# Changing a minibinder against a MOSC domain-containing protein

Our target is a MOSC domain-containing protein from a Chloroflexota bacterium.

Target sequence: MDGRVEAIHVADAAGSPMRSLERASLLAGIGIDGDRYADDSGRWSDHPAGDRQLTLVSGEVLDELNLPPGATRRNVTTSGVDLDALIGREFTIGAVRCRGERTCEPCTYLEGMIGRPILRDLAHRGGLRVSVLDDGEIAIGDRISPG

Starting binder: QELTEDQSEEVVDAAQELLSQESYDKFFLVVYEDGSSEEAAKFFKAVYEAVKNGEDLEDVLDKLFN

Predicted starting complex, target first:
């Protein structure tokens, strides 16, 4: 079952507000252009560059929790796709090949920002960390194809 | 002192990557299911300091679990 891109968000720097985009460039091995992780600007450790390339979150989960797209600081809000089923698999967003790496669990920074018990609410469903395999553009309305 | 966004997310990654499954399950139970926000914050800070200082994460968390 193919999903769709419902929203796209990036933050220019760690801790800065998420801003909404109609389209964005994905950069192989790096992530999403304009996002805080694309330039390594917030890293505190010796983790490799691109370790946190792209993050997806279920729009259905956000709706259940009454959270708007972007509130959990993930890049791509999806509909109609089971993000857990993508772990360990290649898939496409539009024409861009990607790989699901692991669950993106919520962190205590996010809980402090939102001001509700978000760790418990998002446990197991905080999103999907994704590696970008091709350069390409994505846009709201693009298909997400499990492959 | 509160962790920054990057530091807090690095804790999530480190717990997933560096802990045995048994220790990760215990960490997950405290942080995401049974523990308070204060306990979750305590565990996050402990993981962050252990990784920053090059300590054995399993040893540090064993002390917290006991």
């Amino acid at each position: 079952m193919d999903g769709r891109v419902e929203a796209i968000h990036v933050a220019d720097a760690a801790g800065s507000p998420m801003r909404s985009l109609e389209r964005a460039s994905l950069l192989a091995g790096i992530g999403i252009d304009g996002d805080r992780y694309a330039d390594d600007s917030g890293r505190w450790s010796d983790h490799p560059a691109g370790d946190r390339q792209l993050t997806l979150v279920s729009g259905e989960v956000l709706d259940e929790l009454n959270l708007p797209p972007g509130a959990t600081r993930r890049n791509v809000t999806t509909s109609g796709v089971d993000l857990d089923a993508l772990i360990g698999r290649e898939f496409t967003i539009g024409a861009v090949r990607c790989r699901g790496e692991r669950t993106c669990e919520p962190c205590t920074y996010l809980e402090g920002m939102i001001g509700r018990p978000i760790l418990r609410d998002l446990a197991h469903r905080g999103g999907l960390r994704v590696s970008v395999l091709d350069d390409g553009e994505i846009a709201i309305g693009d298909r997400i194809s499990p492959g | 002192q509160e962790l920054t966004e990057d530091q807090s997310e690095e804790v999530v990654d480190a717990a997933q990557e560096l802990l045995s499954q048994e220790s990760y399950d215990k960490f997950f139970l405290v942080v995401y299911e049974d523990g308070s926000s204060e306990e979750a914050a305590k565990f996050f800070k402990a993981v962050y300091e252990a990784v920053k200082n090059g300590e054995d994460l399993e040893d540090v968390l064993d002390k917290l679990f006991n």

Every structure and outcome we will see is a computed prediction, and none has been checked by experiment.

## 1. E10K+F28Y+V31I

We begin with the binder's first two helices. In helix 1, E10 lies against the target's W44 and forms a salt bridge with R52. In helix 2, F28 rests on the target's E105, A123 and H124, while V31 grazes L119.

The design ranks about level with the start, which remains our running best. K10 gives up the salt bridge, Y28 hydrogen-bonds to the target's H124, and I31 settles against L119. Gains and losses may be cancelling.

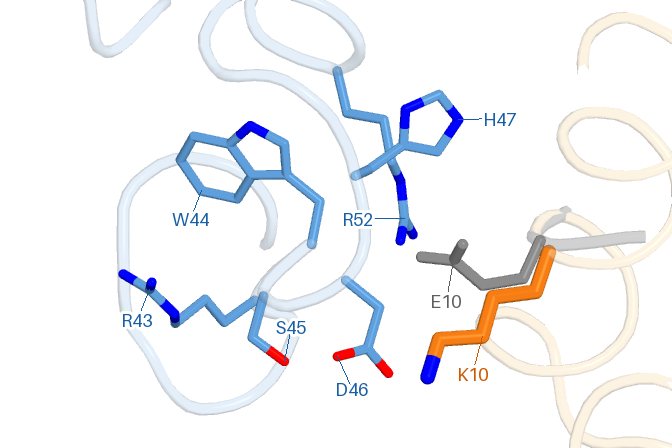
E10K is shown near the target's W44 and R52, with the old side chain gray, the new one orange and target residues blue. Each close-up shows one of several predicted models, with close polar atoms joined by dashes; the text goes by what most predictions agree on, which may be fewer bonds.

## 2. D6A+Q7N+Y48F

In helix 1, D6 touches the target's G42 and Q7 brushes its W44. Y48, in helix 3, leans on that same tryptophan.

This one ranks far lower, and we set it aside. The prediction cannot place the binder with confidence, so we have no new contacts to read and cannot single out a change.

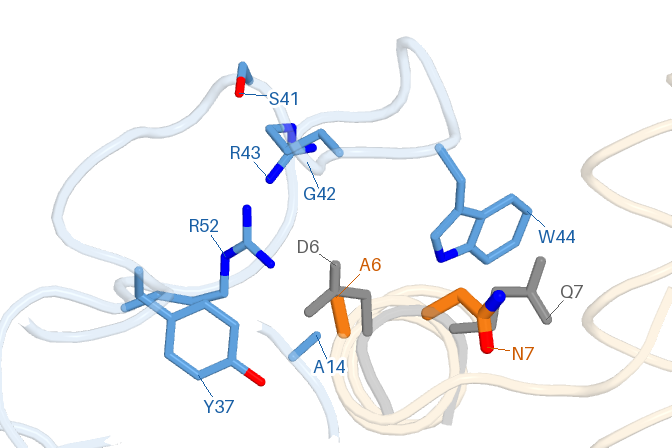
D6A and Q7N are shown with the target's G42, R43 and W44.

## 3. S37P

The binder's S37, in helix 3, makes a hydrogen bond to the target's E111. What happens with proline there?

The ranking holds steady, and we keep the start. Proline has no hydroxyl to offer and only skims E111, which suggests the hydrogen bond contributes little.

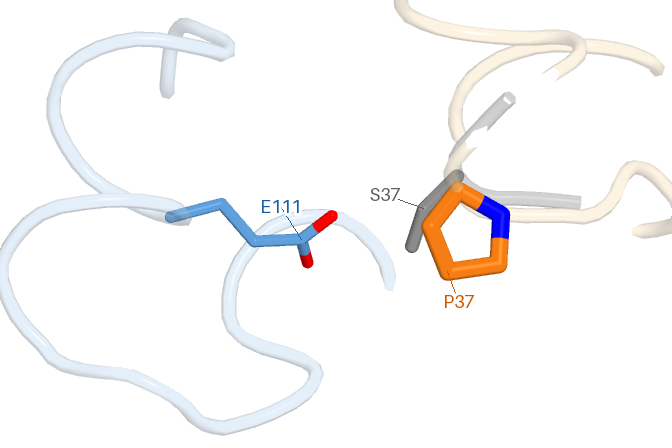
S37P is shown beside the target's E111.

## 4. Q16N

From helix 1, Q16 hydrogen-bonds to the target's R102 and to the backbone of T103. Asparagine offers the same amide on a shorter arm.

We get much the same rank, so the running best stays. N16 still lies against R102 but makes neither bond. Apparently this design can spare them.

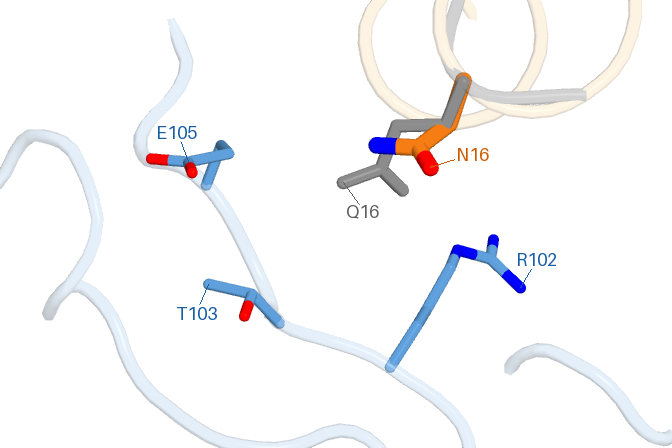
Q16N is shown with the target's R102, T103 and E105.

## 5. Y48L

Now we change the binder's Y48 alone, replacing the ring that rests on the target's W44 with leucine.

The design ranks neither higher nor lower and is not kept. L48 also meets W44, so this contact does not seem to need an aromatic ring.

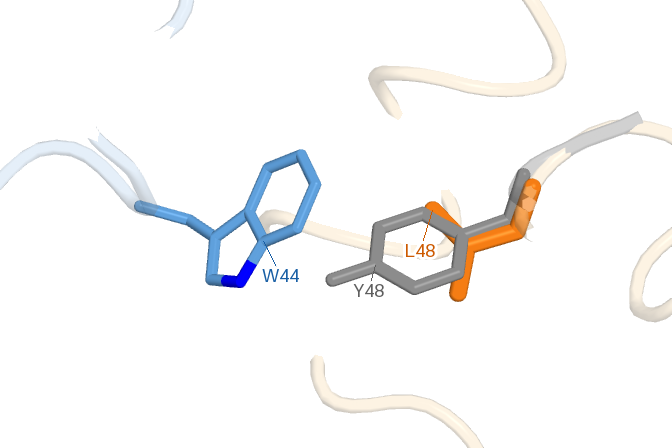
Y48L is shown next to the target's W44.

## 6. D6Y+Y32I+G35Y

D6 touches the target's G42. Y32, in helix 2, sits among the target's E105, P106, L119 and A123 and hydrogen-bonds to the P106 backbone. The loop residue G35 uses its own backbone to bond with the target's R120.

Together these changes rank lower, and we drop them. Y6 spreads onto the target's A14, R36 and Y37, but I32 retains only L119, and Y35 finds no lasting partner. Losing the snug fit of Y32 is a plausible cause, though the changes are not tested separately.

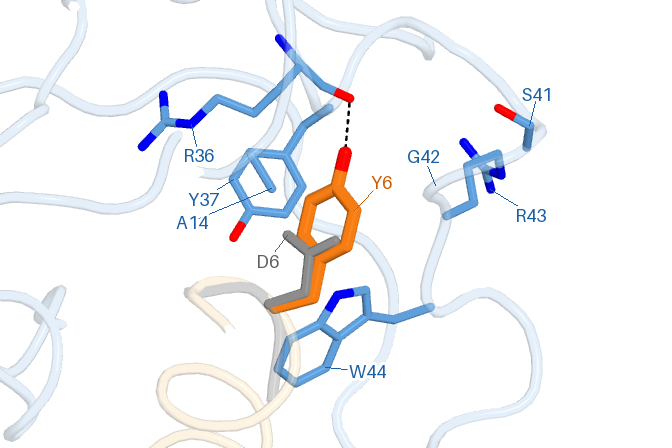
D6Y is shown with the target's A14, R36, Y37 and G42.

## 7. Y48M

We return to the binder's Y48, which lies against the target's W44, this time with flexible methionine.

Its rank is essentially unchanged, and the start stays in place. M48 has no persistent contact with the target. Taken with leucine, this suggests that position 48 carries little of the interface.

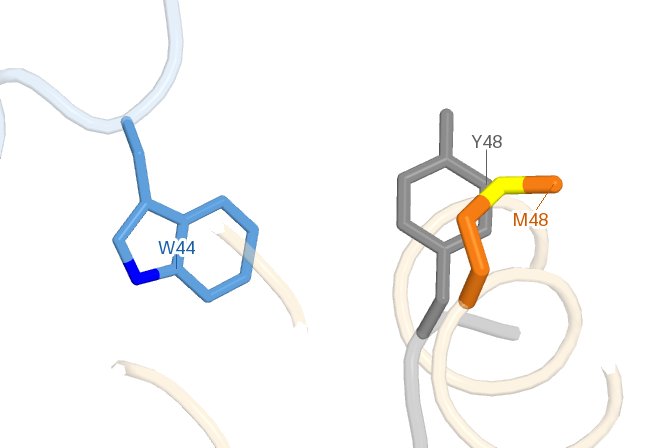
Y48M is shown near the target's W44.

## 8. F44A

The binder's F44, in helix 3, covers the target's C107 and T108. Alanine cuts it back to a methyl group.

The result ranks lower and is discarded. A44 touches only T108, and the binder's S8 loses its hydrogen bonds to the target's T108 and Y109. The ring probably both fills space and helps hold helix 1 in position.

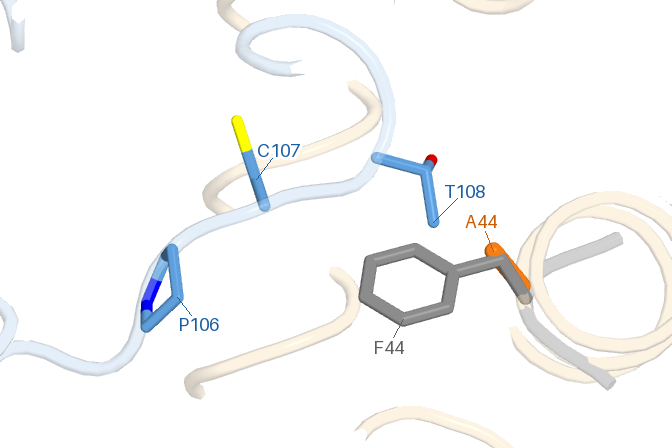
F44A is shown with the target's P106, C107 and T108.

## 9. F44Q

At the same position, glutamine replaces the ring on the target's C107 and T108 with a longer, polar alternative to alanine.

It ranks far below the running best, so F44 stays. No reliable binding arrangement emerges. An amide is probably a poor substitute for a broad nonpolar face.

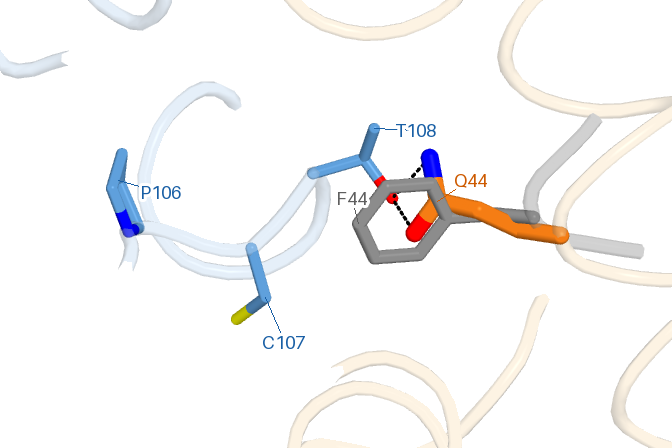
F44Q is shown with the target's P106, C107 and T108.

## 10. D13T

In helix 1, D13 forms salt bridges with the target's R52, R102 and R129, and also sits near its negatively charged D51. Threonine is small and neutral.

This design ranks higher and becomes the running best. T13 rests against R129. The binder's E10 gains hydrogen bonds to the target's W44, and Q16 gains one to T103. Relief from the repulsion with D51, or a better seating of the helix, may outweigh the lost salt bridges.

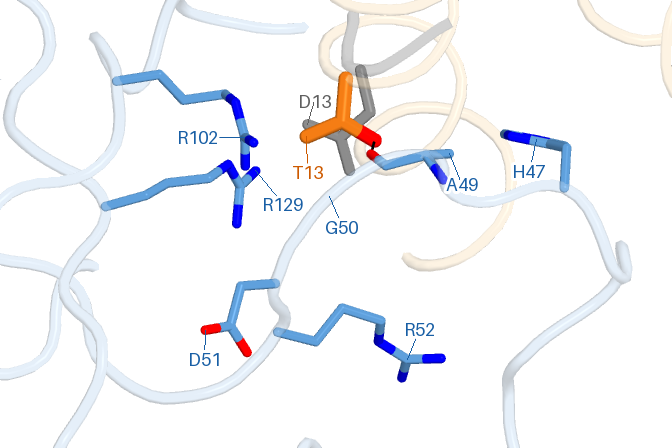
D13T is shown with the target's D51, R52, R102 and R129.

## 11. E10F+F28M+S37P

With T13 in place, the binder's E10 lies on the target's W44 and hydrogen-bonds to it. F28 contacts the target's E105, A123 and H124, and S37 bonds to E111.

The combination ranks higher, and we carry all three changes forward. F10 lies against the target's W44, H47 and G50, M28 keeps only E105, and P37 has no stable contact. An aromatic ring beside tryptophan and histidine is an attractive explanation, especially as S37P alone made little difference earlier. Still, nothing isolates E10F.

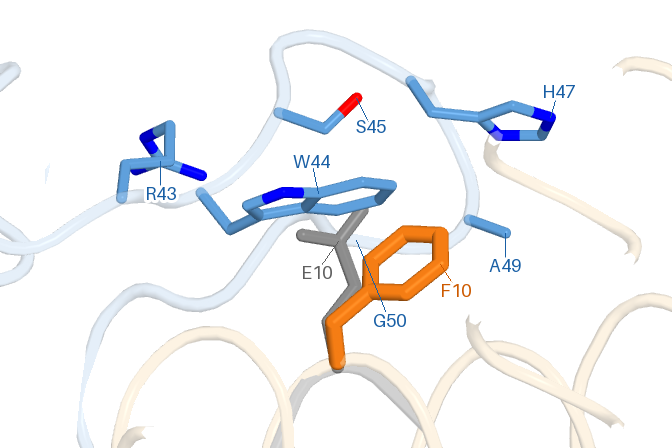
E10F is shown with the target's W44, H47 and G50.

## 12. F44V

In this new background, the binder's F44 still covers the target's C107 and T108. We swap it for valine, which is hydrophobic and branched.

The rank falls far lower, and we keep phenylalanine. The binder's placement is now uncertain. Being hydrophobic seems insufficient here without the ring's size and shape.

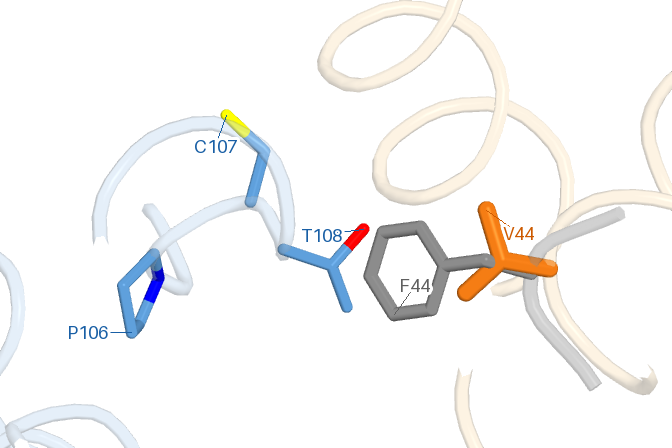
F44V is shown with the target's P106, C107 and T108.

## 13. F44S

Next, small, polar serine takes the place of the binder's F44 over the target's C107 and T108.

Serine ranks far lower too, with no dependable placement, and is left behind. Every replacement tried removes the ring, which is likely the shared problem. The contacts do not tell us why alanine costs less than the others.

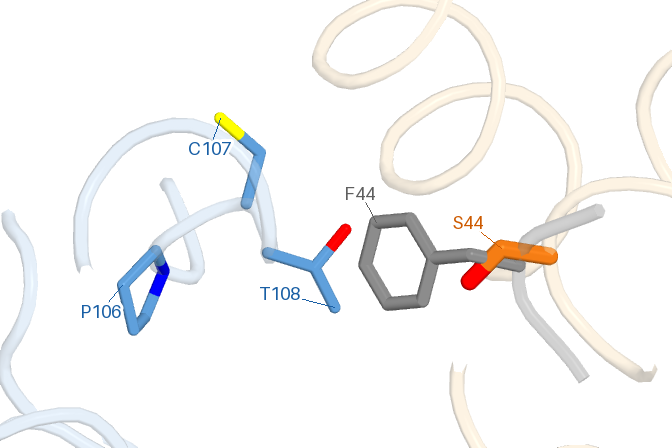
F44S is shown with the target's P106, C107 and T108.

## 14. A15L

A15, in helix 1 of the binder, has no regular contact with the target. Leucine adds hydrophobic bulk.

We get a design that ranks higher, and it takes over as the running best. L15 has no regular target contact either. Elsewhere, the binder's M28 picks up the target's H124 and P37 meets E111, while some helix 1 contacts fade. Leucine may adjust how the binder's helices fit together, but the contacts offer no direct explanation.

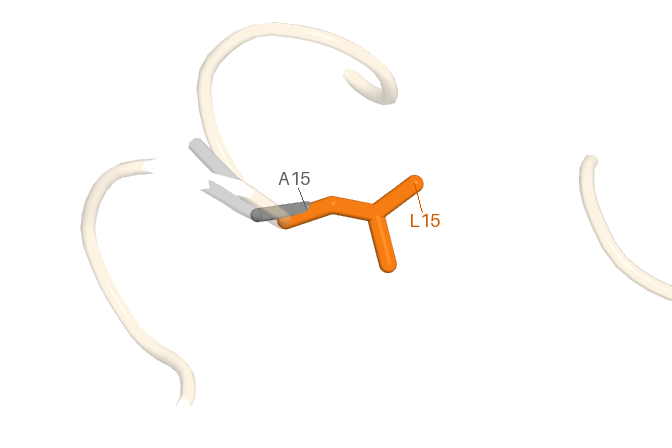
A15L is shown with no target residue near enough to draw.

## 15. D6E+Q16H+E33D

The binder's D6 now lies against the target's W44, and Q16 hydrogen-bonds with R102 and T103. E33, in helix 2, bonds to the target's H124 and, through its own backbone, to R120.

This set ranks far lower and goes no further. We have no trustworthy complex to inspect. Both acidic changes preserve charge, so reach may matter, but the histidine could equally be responsible.

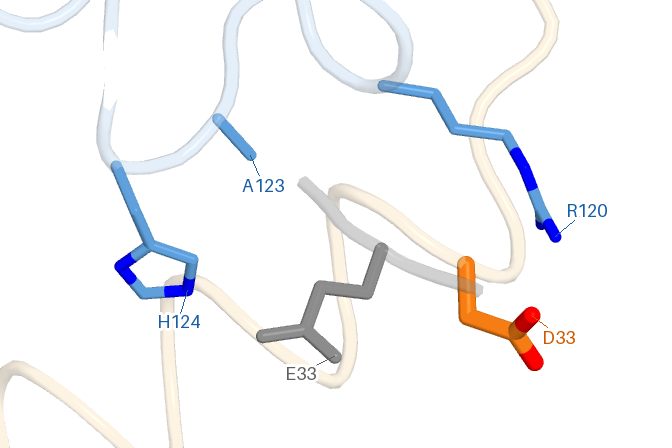
E33D is overlaid on the running best's pose with the target's R120, A123 and H124.

## 16. E33F

Here the binder's E33 changes alone. Phenylalanine replaces the glutamate that bonds with the target's R120 and H124.

The design lands far lower in rank, so E33 stays. The binder has no convincing position on the target. A ring cannot reproduce the carboxylate's hydrogen bonding, and it removes a negative charge near an arginine; either could matter.

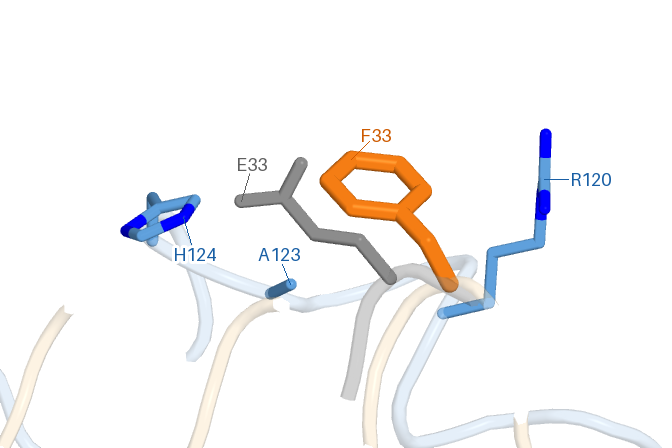
E33F is overlaid on the running best's pose with the target's R120, A123 and H124.

## 17. E33I

Isoleucine puts a branched aliphatic group in place of the binder's E33, beside the target's R120 and H124.

It also ranks far lower and is not kept. The placement is again unreliable. With two differently shaped nonpolar residues faring alike, the likely need is for glutamate's polar end.

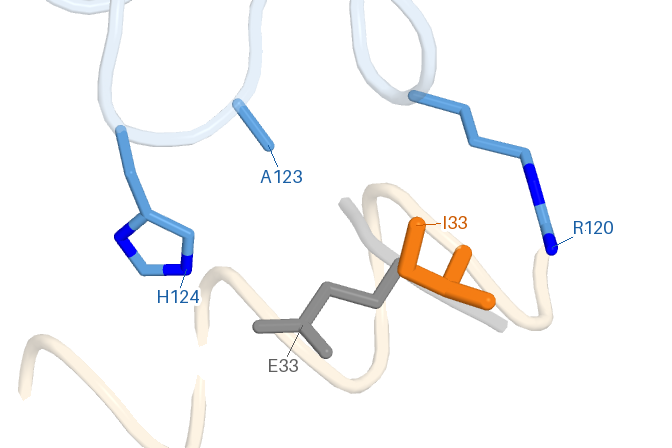
E33I is overlaid on the running best's pose with the target's R120, A123 and H124.

## 18. L3W+Q7V+A14D

L3, in the binder's opening loop, grazes the target's Y109. Q7 and A14, in helix 1, have no sustained target contacts.

The trio ranks far lower, leaving the running best as it is. No confident complex is predicted, and the old contacts do not explain why. Valine and aspartate are less favorable in helices than the residues they replace, so the binder's own fold may be affected.

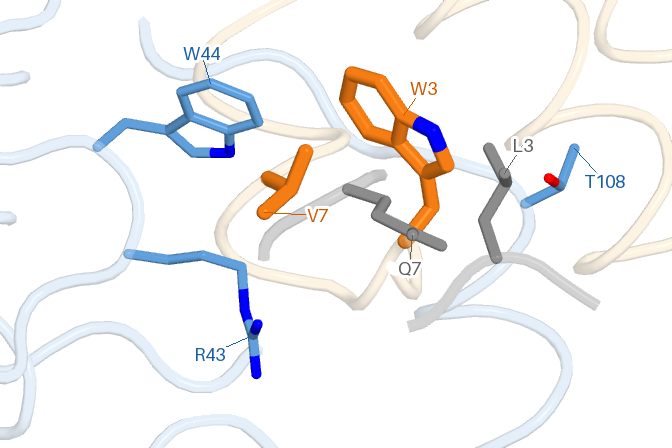
L3W and Q7V are shown with the target's R43, W44 and T108.

## 19. D6R+Q7E+P37A

The binder's D6 touches the target's W44, Q7 has no lasting partner, and P37 rests against the target's E111.

These changes rank far lower, and we leave them out. The prediction settles on no clear arrangement. Reversing the charge at position 6 near the target's arginines could be unfavorable, but we cannot separate that from the other changes.

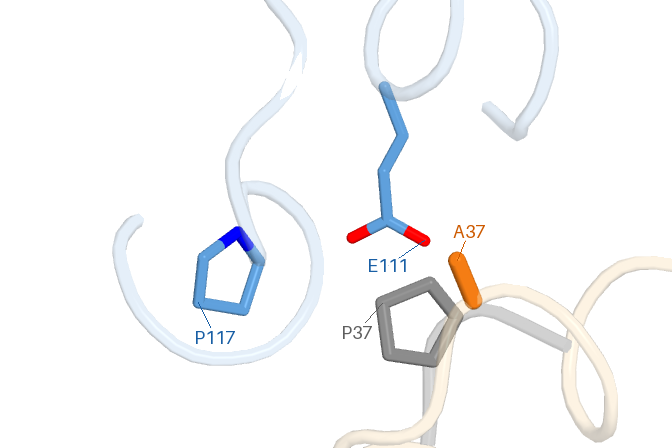
P37A is overlaid on the running best's pose with the target's E111 and P117.

## What this target wants

The overall best is design 14, carrying E10F+D13T+A15L+F28M+S37P. It ranks far higher than the start, and its interface is predicted with confidence.

Final binder: QELTEDQSEFVVTALQELLSQESYDKFMLVVYEDGSPEEAAKFFKAVYEAVKNGEDLEDVLDKLFN

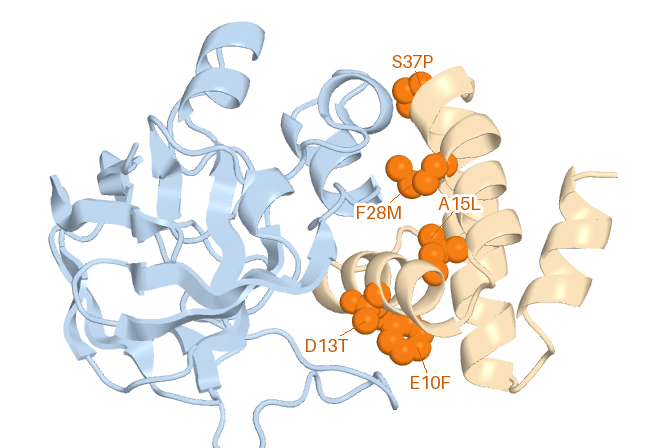
The final complex shows the target in pale blue, the binder in pale orange and the side chains that differ from the start as orange spheres.

The predictions most clearly favor keeping the binder's F44 over the target's C107 and T108, and its E33 beside the target's R120 and H124. Avoid small or polar replacements for the first and nonpolar ones for the second. Y32 also looks worth keeping for its fit around the target's P106, though it changes only in combination.

Along helix 1, the predictions favor neutral threonine over aspartate at 13, and leucine over alanine at 15, probably for an indirect reason. F10, against the target's W44 and H47, is supported only as a package with M28 and P37. The modelled interface also uses the binder's acidic E5, E9 and E17 against target arginines, S8 for hydrogen bonds to the target's T108 and Y109, and V12 against its C107, although none of these is varied.

Binder positions 16, 37 and 48 tolerate the single changes tried in the starting design. Be cautious with D6 and Q7: every design that alters either ranks lower, though always with other changes alongside.